Scientist: The target is a MoaD/ThiS family protein from Methanotrichaceae: MRALKIRIRADGLVTERTVDLDRDLTYDQLFMLLNINPETVVALLEGHPVPADDLVEAKDLEIVRVVSSG

The starting antibody Fv, numbered sequentially along each chain, is: VH: EVQLVESGGGLVQPGGSLRLSCAASGFTFSDYWMNWVRQAPGKGLEWVGEIHPKQLDSTTHYAESVKGRFTISRDDSKNSLYLQMNSLKTEDTAVYYCARTETRTLVNVEIPVGLDPWGQGTTVTVSS VL: DIVMTQTPLSLSVTPGQPASISCKSSQSLLDFFGVQMLNWVLQKPGQSPQRLIYEASKRASGVPDRFSGSGSGTDFTLKISRVEAEDVGVYYCMQDSTLPTFGQGTKLEIK

Backbone model:
């Protein structure tokens, strides 16, 4: 079991939390665990988008809501 | 029994330094976010700063009023939290409490649920 | 910083009567997971602070059910249904949505 710090930037808010992981997950599996629609967000690792099918190996990541402007 | 005990308070002149300690027992200290909160005489509570667990790189954050002058550290092998206070001002006169960030789990996410427990406090007086 | 404003700053209450304390925040305390990041803390005379309510409405362990919290967003209320002598002290609201900040405190006295 390991700790992952997540920082969610959505709707003008920043929410920072610790997630406890008991197994290896891909980013889209992490989003589904958190009840986040994977199509609405992107994970950033050190400011860079990561593919949703990559394994989560970082200790710290940012999750950003993808906003489609009209 | 979960306990926090502060020590190291005293009288110090403006510009001086003082180091506070907080001894923890009854819980796995290394897993928790820890905080310092202070209370000036006859005044309300003021959050001073926090330190994260080692697995989150022991990151620290400070209230603006103390940033650059105070340093929070921890020693998990001794179950101890520290507050190094430098360049002390008369407005730093207060009772200093250590407090643990309590959490609960929601779908693998740890949610902060306030500060519990608090220590008994240690008094710092900054006066000429 | 999120500013927390309590009203009233002082209450004098006859034993057995209700009491109500308001806390307003300068911005919403609702987090991404739907949690209201609002706490109530009690400091009895000569004692350390103690946790009373978390997540706006959940009582901490050992807190009597005469204490209740409510509210959402920026407006929160702590109610005591029947004030008792041991309830004297100063009540603080505290947000932990960002770096924690406290209200000014509300002193509760028995008259």
């Amino acid at each position: 079991m390991r700790a992952l710090k997540i920082r969610i930037r959505a709707d003008g808010l920043v929410t920072e939390r610790t997630v406890d992981l008991d197994r290896d997950l891909t980013y889209d599996q992490l989003f589904m665990l958190l009840n986040i629609n994977p199509e609405t967000v992107v994970a950033l690792l050190e400011g860079h988008p990561v593919p949703a099918d990559d394994l989560v190996e970082a200790k710290d990541l940012e999750i950003v809501r993808v906003v489609s402007s009209g | 029994e979960v306990q926090l005990v502060e020590s190291g308070g005293g009288l110090v002149q403006p510009g001086g330094s003082l180091r506070l300690s907080c001894a923890a027992s009854g819980f796995t200290f290394s897993d928790y976010w820890m905080n310092w909160v202070r209370q000036a005489p006859g005044k309300g509570l003021e959050w001073v700063g926090e330190i994260h667990p080692k697995q989150l790189d022991s990151t620290t954050h400070y209230a603006e009023s103390v940033k650059g002058r105070f340093t929070i550290s921890r020693d998990d092998s001794k179950n101890s939290l520290y507050l190094q206070m430098n360049s002390l001002k008369t407005e730093d006169t207060a009772v200093y409490y250590c407090a643990r960030t309590e959490t609960r789990t929601l779908v693998n996410v740890e949610i902060p649920v306030g500060l519990d427990p608090w220590g008994q406090g240690t008094t710092v007086t900054v006066s000429s | 910083d999120i500013v927390m404003t309590q009203t009233p700053l002082s209450l004098s209450v006859t034993p057995g009567q209700p009491a109500s304390i308001s806390c307003k925040s300068s911005q919403s305390l609702l987090d991404f997971f739907g949690v209201q990041m609002l706490n109530w803390v009690l400091q009895k005379p000569g004692q350390s602070p103690q946790r009373l309510i978390y997540e706006a409405s959940k009582r901490a362990s050992g807190v009597p059910d005469r204490f209740s919290g409510s509210g959402s967003g920026t407006d929160f209320t702590l109610k005591i249904s029947r004030v008792e002598a041991e309830d004297v002290g100063v009540y603080y609201c505290m947000q932990d949505s960002t770096l924690p900040t406290f209200g000014q405190g509300t002193k509760l006295e028995i008259k």

Colleague: All structures and outcomes here are computed predictions, untested by experiment.

Scientist: Where does heavy T59->K/heavy V107->K/light F32->M stand against the start, our first reference?

Colleague: Far behind in predicted binding. Light F32 in CDR-L1 rests against target I8, A10, T15 and I36, while the two heavy residues only graze the target. The variant has no reliable pose, so the cause is unclear.

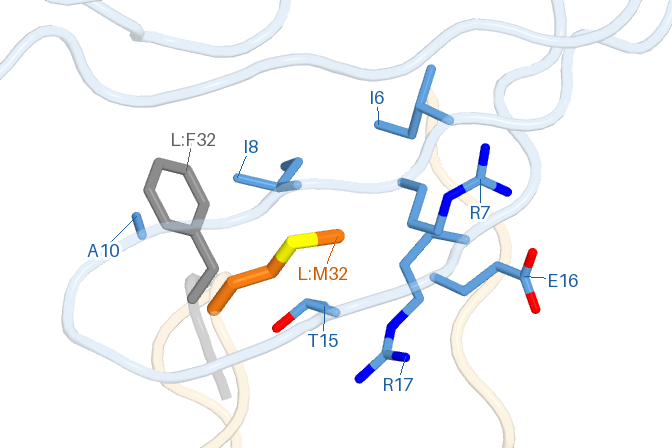
Light F32->M overlaid on the reference pose near target I8, A10 and T15, with the old side chain gray, the new orange and the target blue. Each close-up shows one of several predicted models, with close polar atoms joined by dashes; the text counts only contacts that most of the models share.

Scientist: Would heavy N108->Y/light L30->D/light D31->Y strengthen the grip?

Colleague: No, the predicted grip is far weaker. In the reference, heavy N108 in CDR-H3 hydrogen-bonds to target D20's backbone, light D31 forms a salt bridge with target R17, and light L30 brushes target L13. Tyrosine cannot keep that bridge, though the new contacts are uncertain.

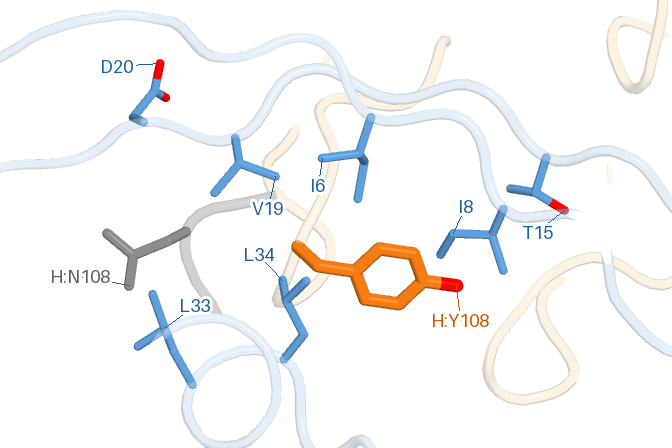
Heavy N108->Y overlaid on the reference pose near target D20 and L33.

Scientist: Does binding drop after heavy T101->D/E102->K/E110->L?

Colleague: Yes, it is predicted to drop. Of these CDR-H3 residues, only E110 makes steady contact, at target T18 and D20. The charge changes may disturb the loop, but no dependable pose confirms that.

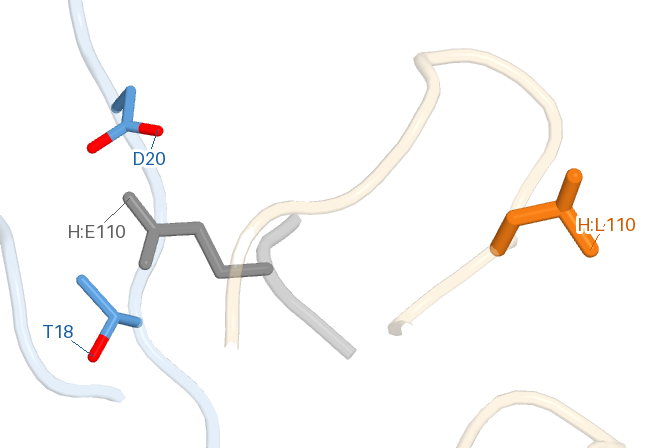
Heavy E110->L overlaid on the reference pose near target T18 and D20.

Scientist: How does heavy I111->D/heavy P112->Y/light M37->W compare?

Colleague: It is predicted to trail the reference. Heavy P112 lies against target R17, which the other two skim. Larger rings might crowd that spot, but the variant's placement is uncertain.

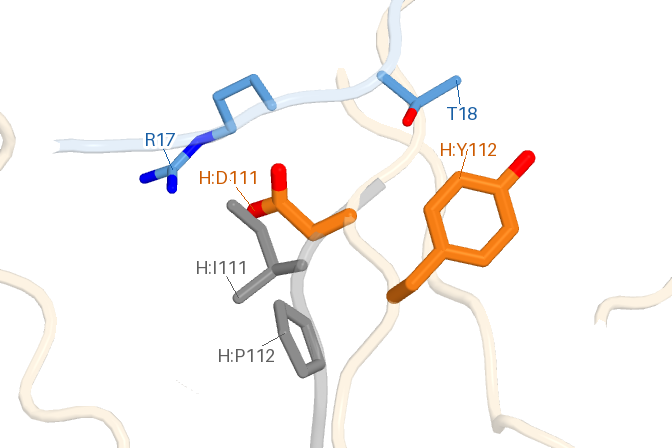
Heavy I111->D/P112->Y beside target R17 and T18.

Scientist: Would heavy H52->Q/light L30->Y tighten binding?

Colleague: Yes, greatly in the prediction, and it becomes the reference. Heavy H52 in CDR-H2 has no steady contact, whereas glutamine, both donor and acceptor, hydrogen-bonds to target strand residues K5 and E16. Light Y30 loses leucine's faint touch on target L13. Glutamine seems the likelier cause, but the mutations come together.

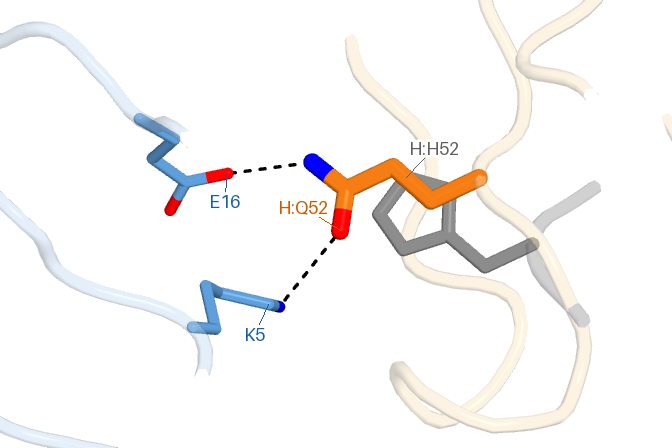
Heavy H52->Q beside target K5 and E16.

Scientist: Does binding fall with heavy V107->N?

Colleague: No, predicted binding rises, and this mutation is kept. The CDR-H3 side chain shifts from target helix residue L33 to L34. Elsewhere, heavy H61 gains a hydrogen bond to target E16 and light F33 reaches target I36, so the benefit may be indirect.

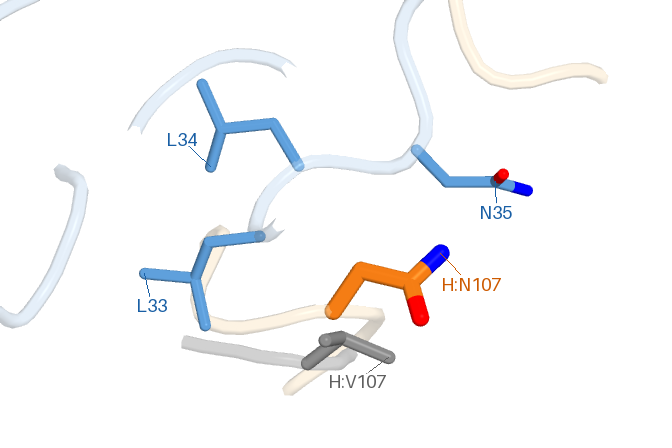
Heavy V107->N beside target L33, L34 and N35.

Scientist: Where does heavy E110->I stand?

Colleague: About level in predicted binding, so the reference stays. Isoleucine keeps the backbone hydrogen bond and packing with target T18 and removes a negative charge near target D20. Heavy W33 loses its hydrogen bond to that threonine, perhaps offsetting the relief.

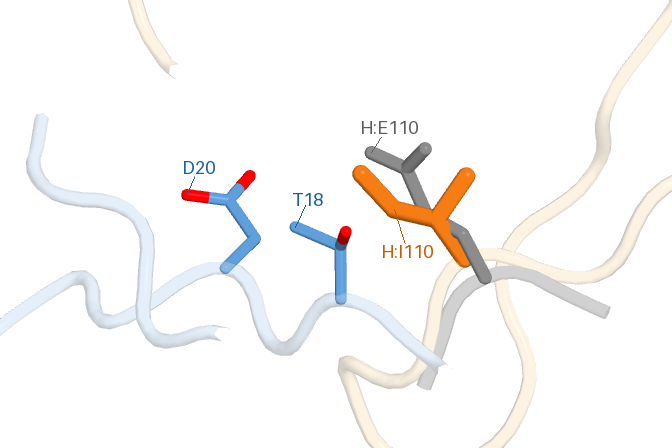
Heavy E110->I beside target T18 and D20.

Scientist: Would heavy Q52->H/D57->W improve the hold?

Colleague: No, the modelled hold is far weaker. In CDR-H2, histidine only grazes target K5 and E16, losing glutamine's hydrogen bonds, and tryptophan replaces a salt bridge to target K59 with packing. Either loss could matter.

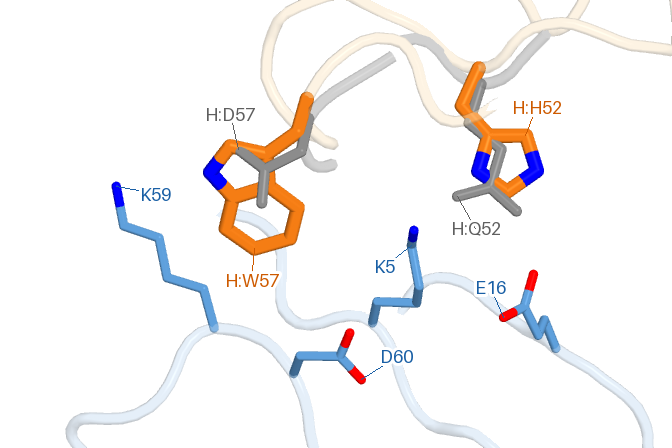
Heavy Q52->H/D57->W beside target K5, E16 and K59.

Scientist: Does binding go down after light F33->Q?

Colleague: Yes, predicted binding goes down. The CDR-L1 phenylalanine nestles against target I6, I8 and I36, while glutamine merely brushes target L34. A polar amide probably covers those hydrophobic isoleucines poorly.

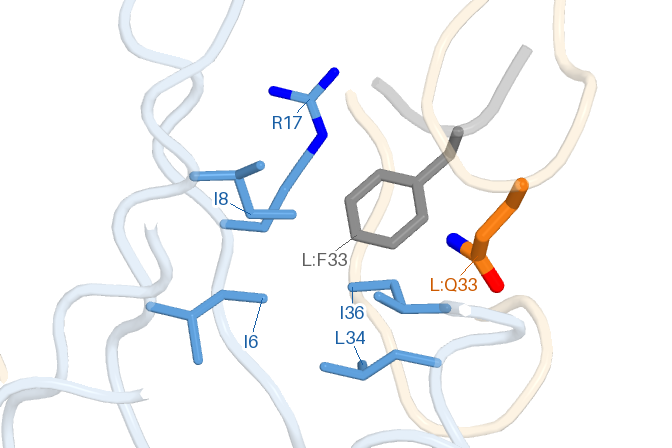
Light F33->Q beside target I6, I8, L34 and I36.

Scientist: How does heavy Q55->R/heavy E110->I/light S97->L rank?

Colleague: Ahead in predicted binding, making it the reference. Heavy R55 in CDR-H2 keeps contact with target A3 and adds a salt bridge to target D20, while heavy I110 removes the like charge nearby. Light L97 in CDR-L3 trades a backbone hydrogen bond with target R17 for packing against target L13 and T15. Since the isoleucine alone is level, the gain probably needs at least one of its companions.

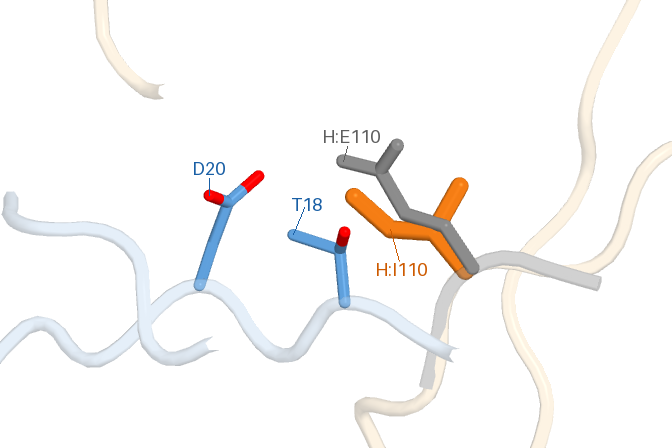
Heavy E110->I with target T18 and D20.

Scientist: Would heavy W33->Y/light D31->T strengthen binding?

Colleague: No, it is expected to weaken sharply. In the reference, heavy W33 in CDR-H1 leans on target T18 and light D31 pairs with target R17. The smaller ring or the lost charge could be responsible, but there is no trustworthy pose to judge from.

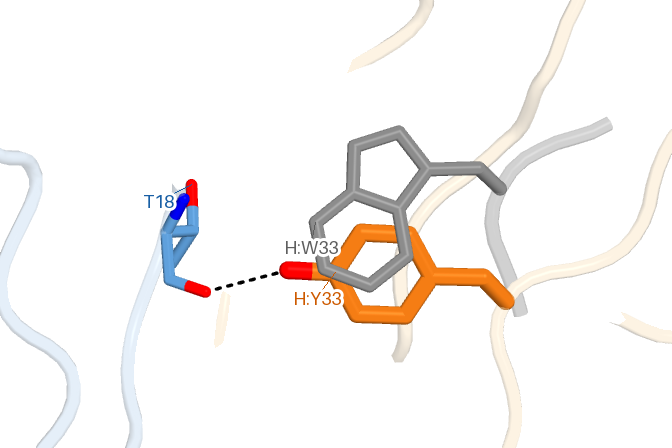
Heavy W33->Y beside target T18.

Scientist: Does heavy N107->R reduce binding?

Colleague: No, predicted binding stays about level, and the reference keeps asparagine. Arginine retains contact with target N35 but not L34, while heavy N108 gains hydrogen bonds to target D20's backbone. These changes may cancel out.

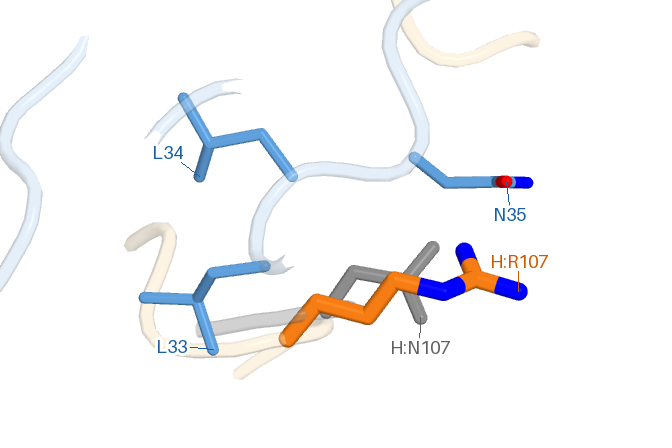
Heavy N107->R beside target L33, L34 and N35.

Scientist: Where does heavy R55->P/heavy D57->G/light D31->S land?

Colleague: Far behind the reference in predicted binding. The original residues form salt bridges with target D20, K59 and R17, respectively. Neutral replacements cannot, which plausibly explains the loss, though the new pose is unresolved.

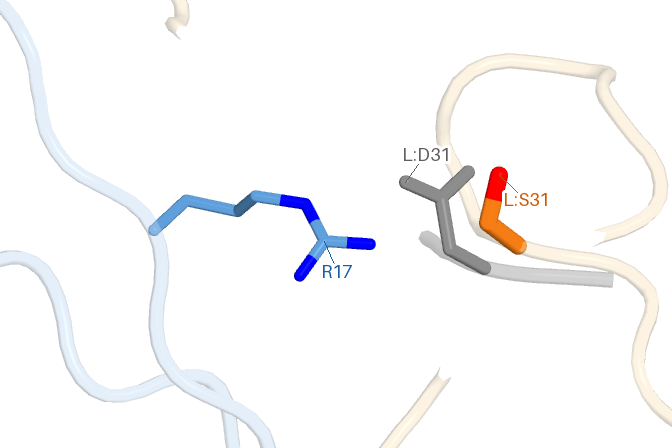
Light D31->S overlaid on the reference pose near target R17.

Scientist: Would heavy W33->H/heavy N107->M/light F32->L firm up the grip?

Colleague: No, the computed grip is much weaker. Heavy H33 loses target T18, and heavy M107 loses target L34 and N35. Light L32 still meets target I8 and I36 but no longer reaches V41 or R65. The contact surface seems to thin at all three sites, so no single mutation takes the blame.

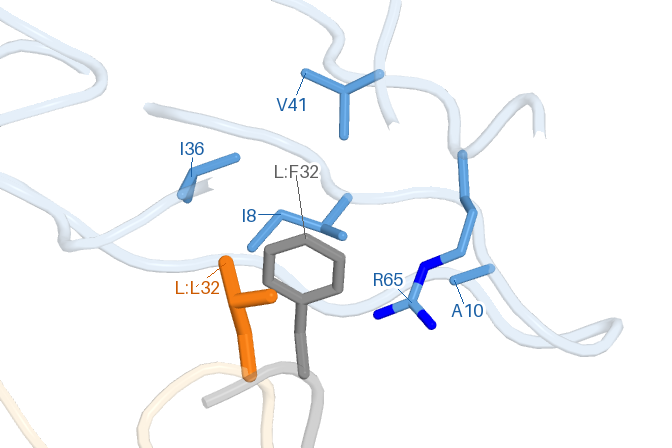
Light F32->L beside target I8, I36, V41 and R65.

Scientist: Does binding decline with heavy R55->K/heavy D57->G/light Q36->N?

Colleague: Yes, it is predicted to decline. Lysine preserves the contacts with target A3 and D20, and light position 36 in CDR-L1 has no steady contact either way. Glycine gives up the salt bridge to target K59 and may loosen the loop, making it the main suspect, though it is not isolated.

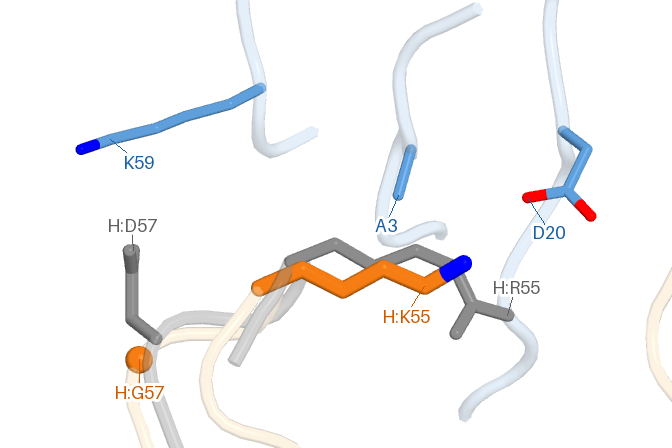
Heavy R55->K/D57->G beside target A3, D20 and K59.

Scientist: Which variant ranks best overall?

Colleague: The one carrying heavy H52->Q/Q55->R/V107->N/E110->I and light L30->Y/S97->L. It is predicted to bind far better than the start, with a confidently modelled interface. Its sequence is: VH: EVQLVESGGGLVQPGGSLRLSCAASGFTFSDYWMNWVRQAPGKGLEWVGEIQPKRLDSTTHYAESVKGRFTISRDDSKNSLYLQMNSLKTEDTAVYYCARTETRTLNNVIIPVGLDPWGQGTTVTVSS VL: DIVMTQTPLSLSVTPGQPASISCKSSQSLYDFFGVQMLNWVLQKPGQSPQRLIYEASKRASGVPDRFSGSGSGTDFTLKISRVEAEDVGVYYCMQDLTLPTFGQGTKLEIK

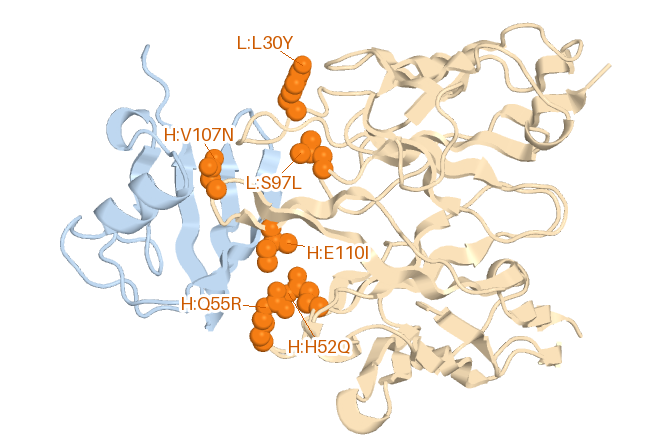
The final complex, with the target pale blue, the binder pale orange and side chains that differ from the start as orange spheres.

Scientist: What does this target want from a binder?

Colleague: The predictions favor aromatic rings at light 32 and 33 over target I8 and I36, with the most direct evidence for light F33. They also favor matched polar partners: heavy Q52 for target K5 and E16, a positive heavy 55 for target D20, and aspartates at heavy 57 and light 31 for target K59 and R17. Heavy W33 and the backbone of heavy 110 hold target T18, and light L97 covers target L13 and T15. At heavy 107, asparagine does better than valine, and arginine does about as well as asparagine.

The predictions argue against putting a polar side chain at light 33, shrinking the contacting aromatic residues or removing the salt bridges. Most of these preferences rest on combined mutations, so each position's share remains an inference.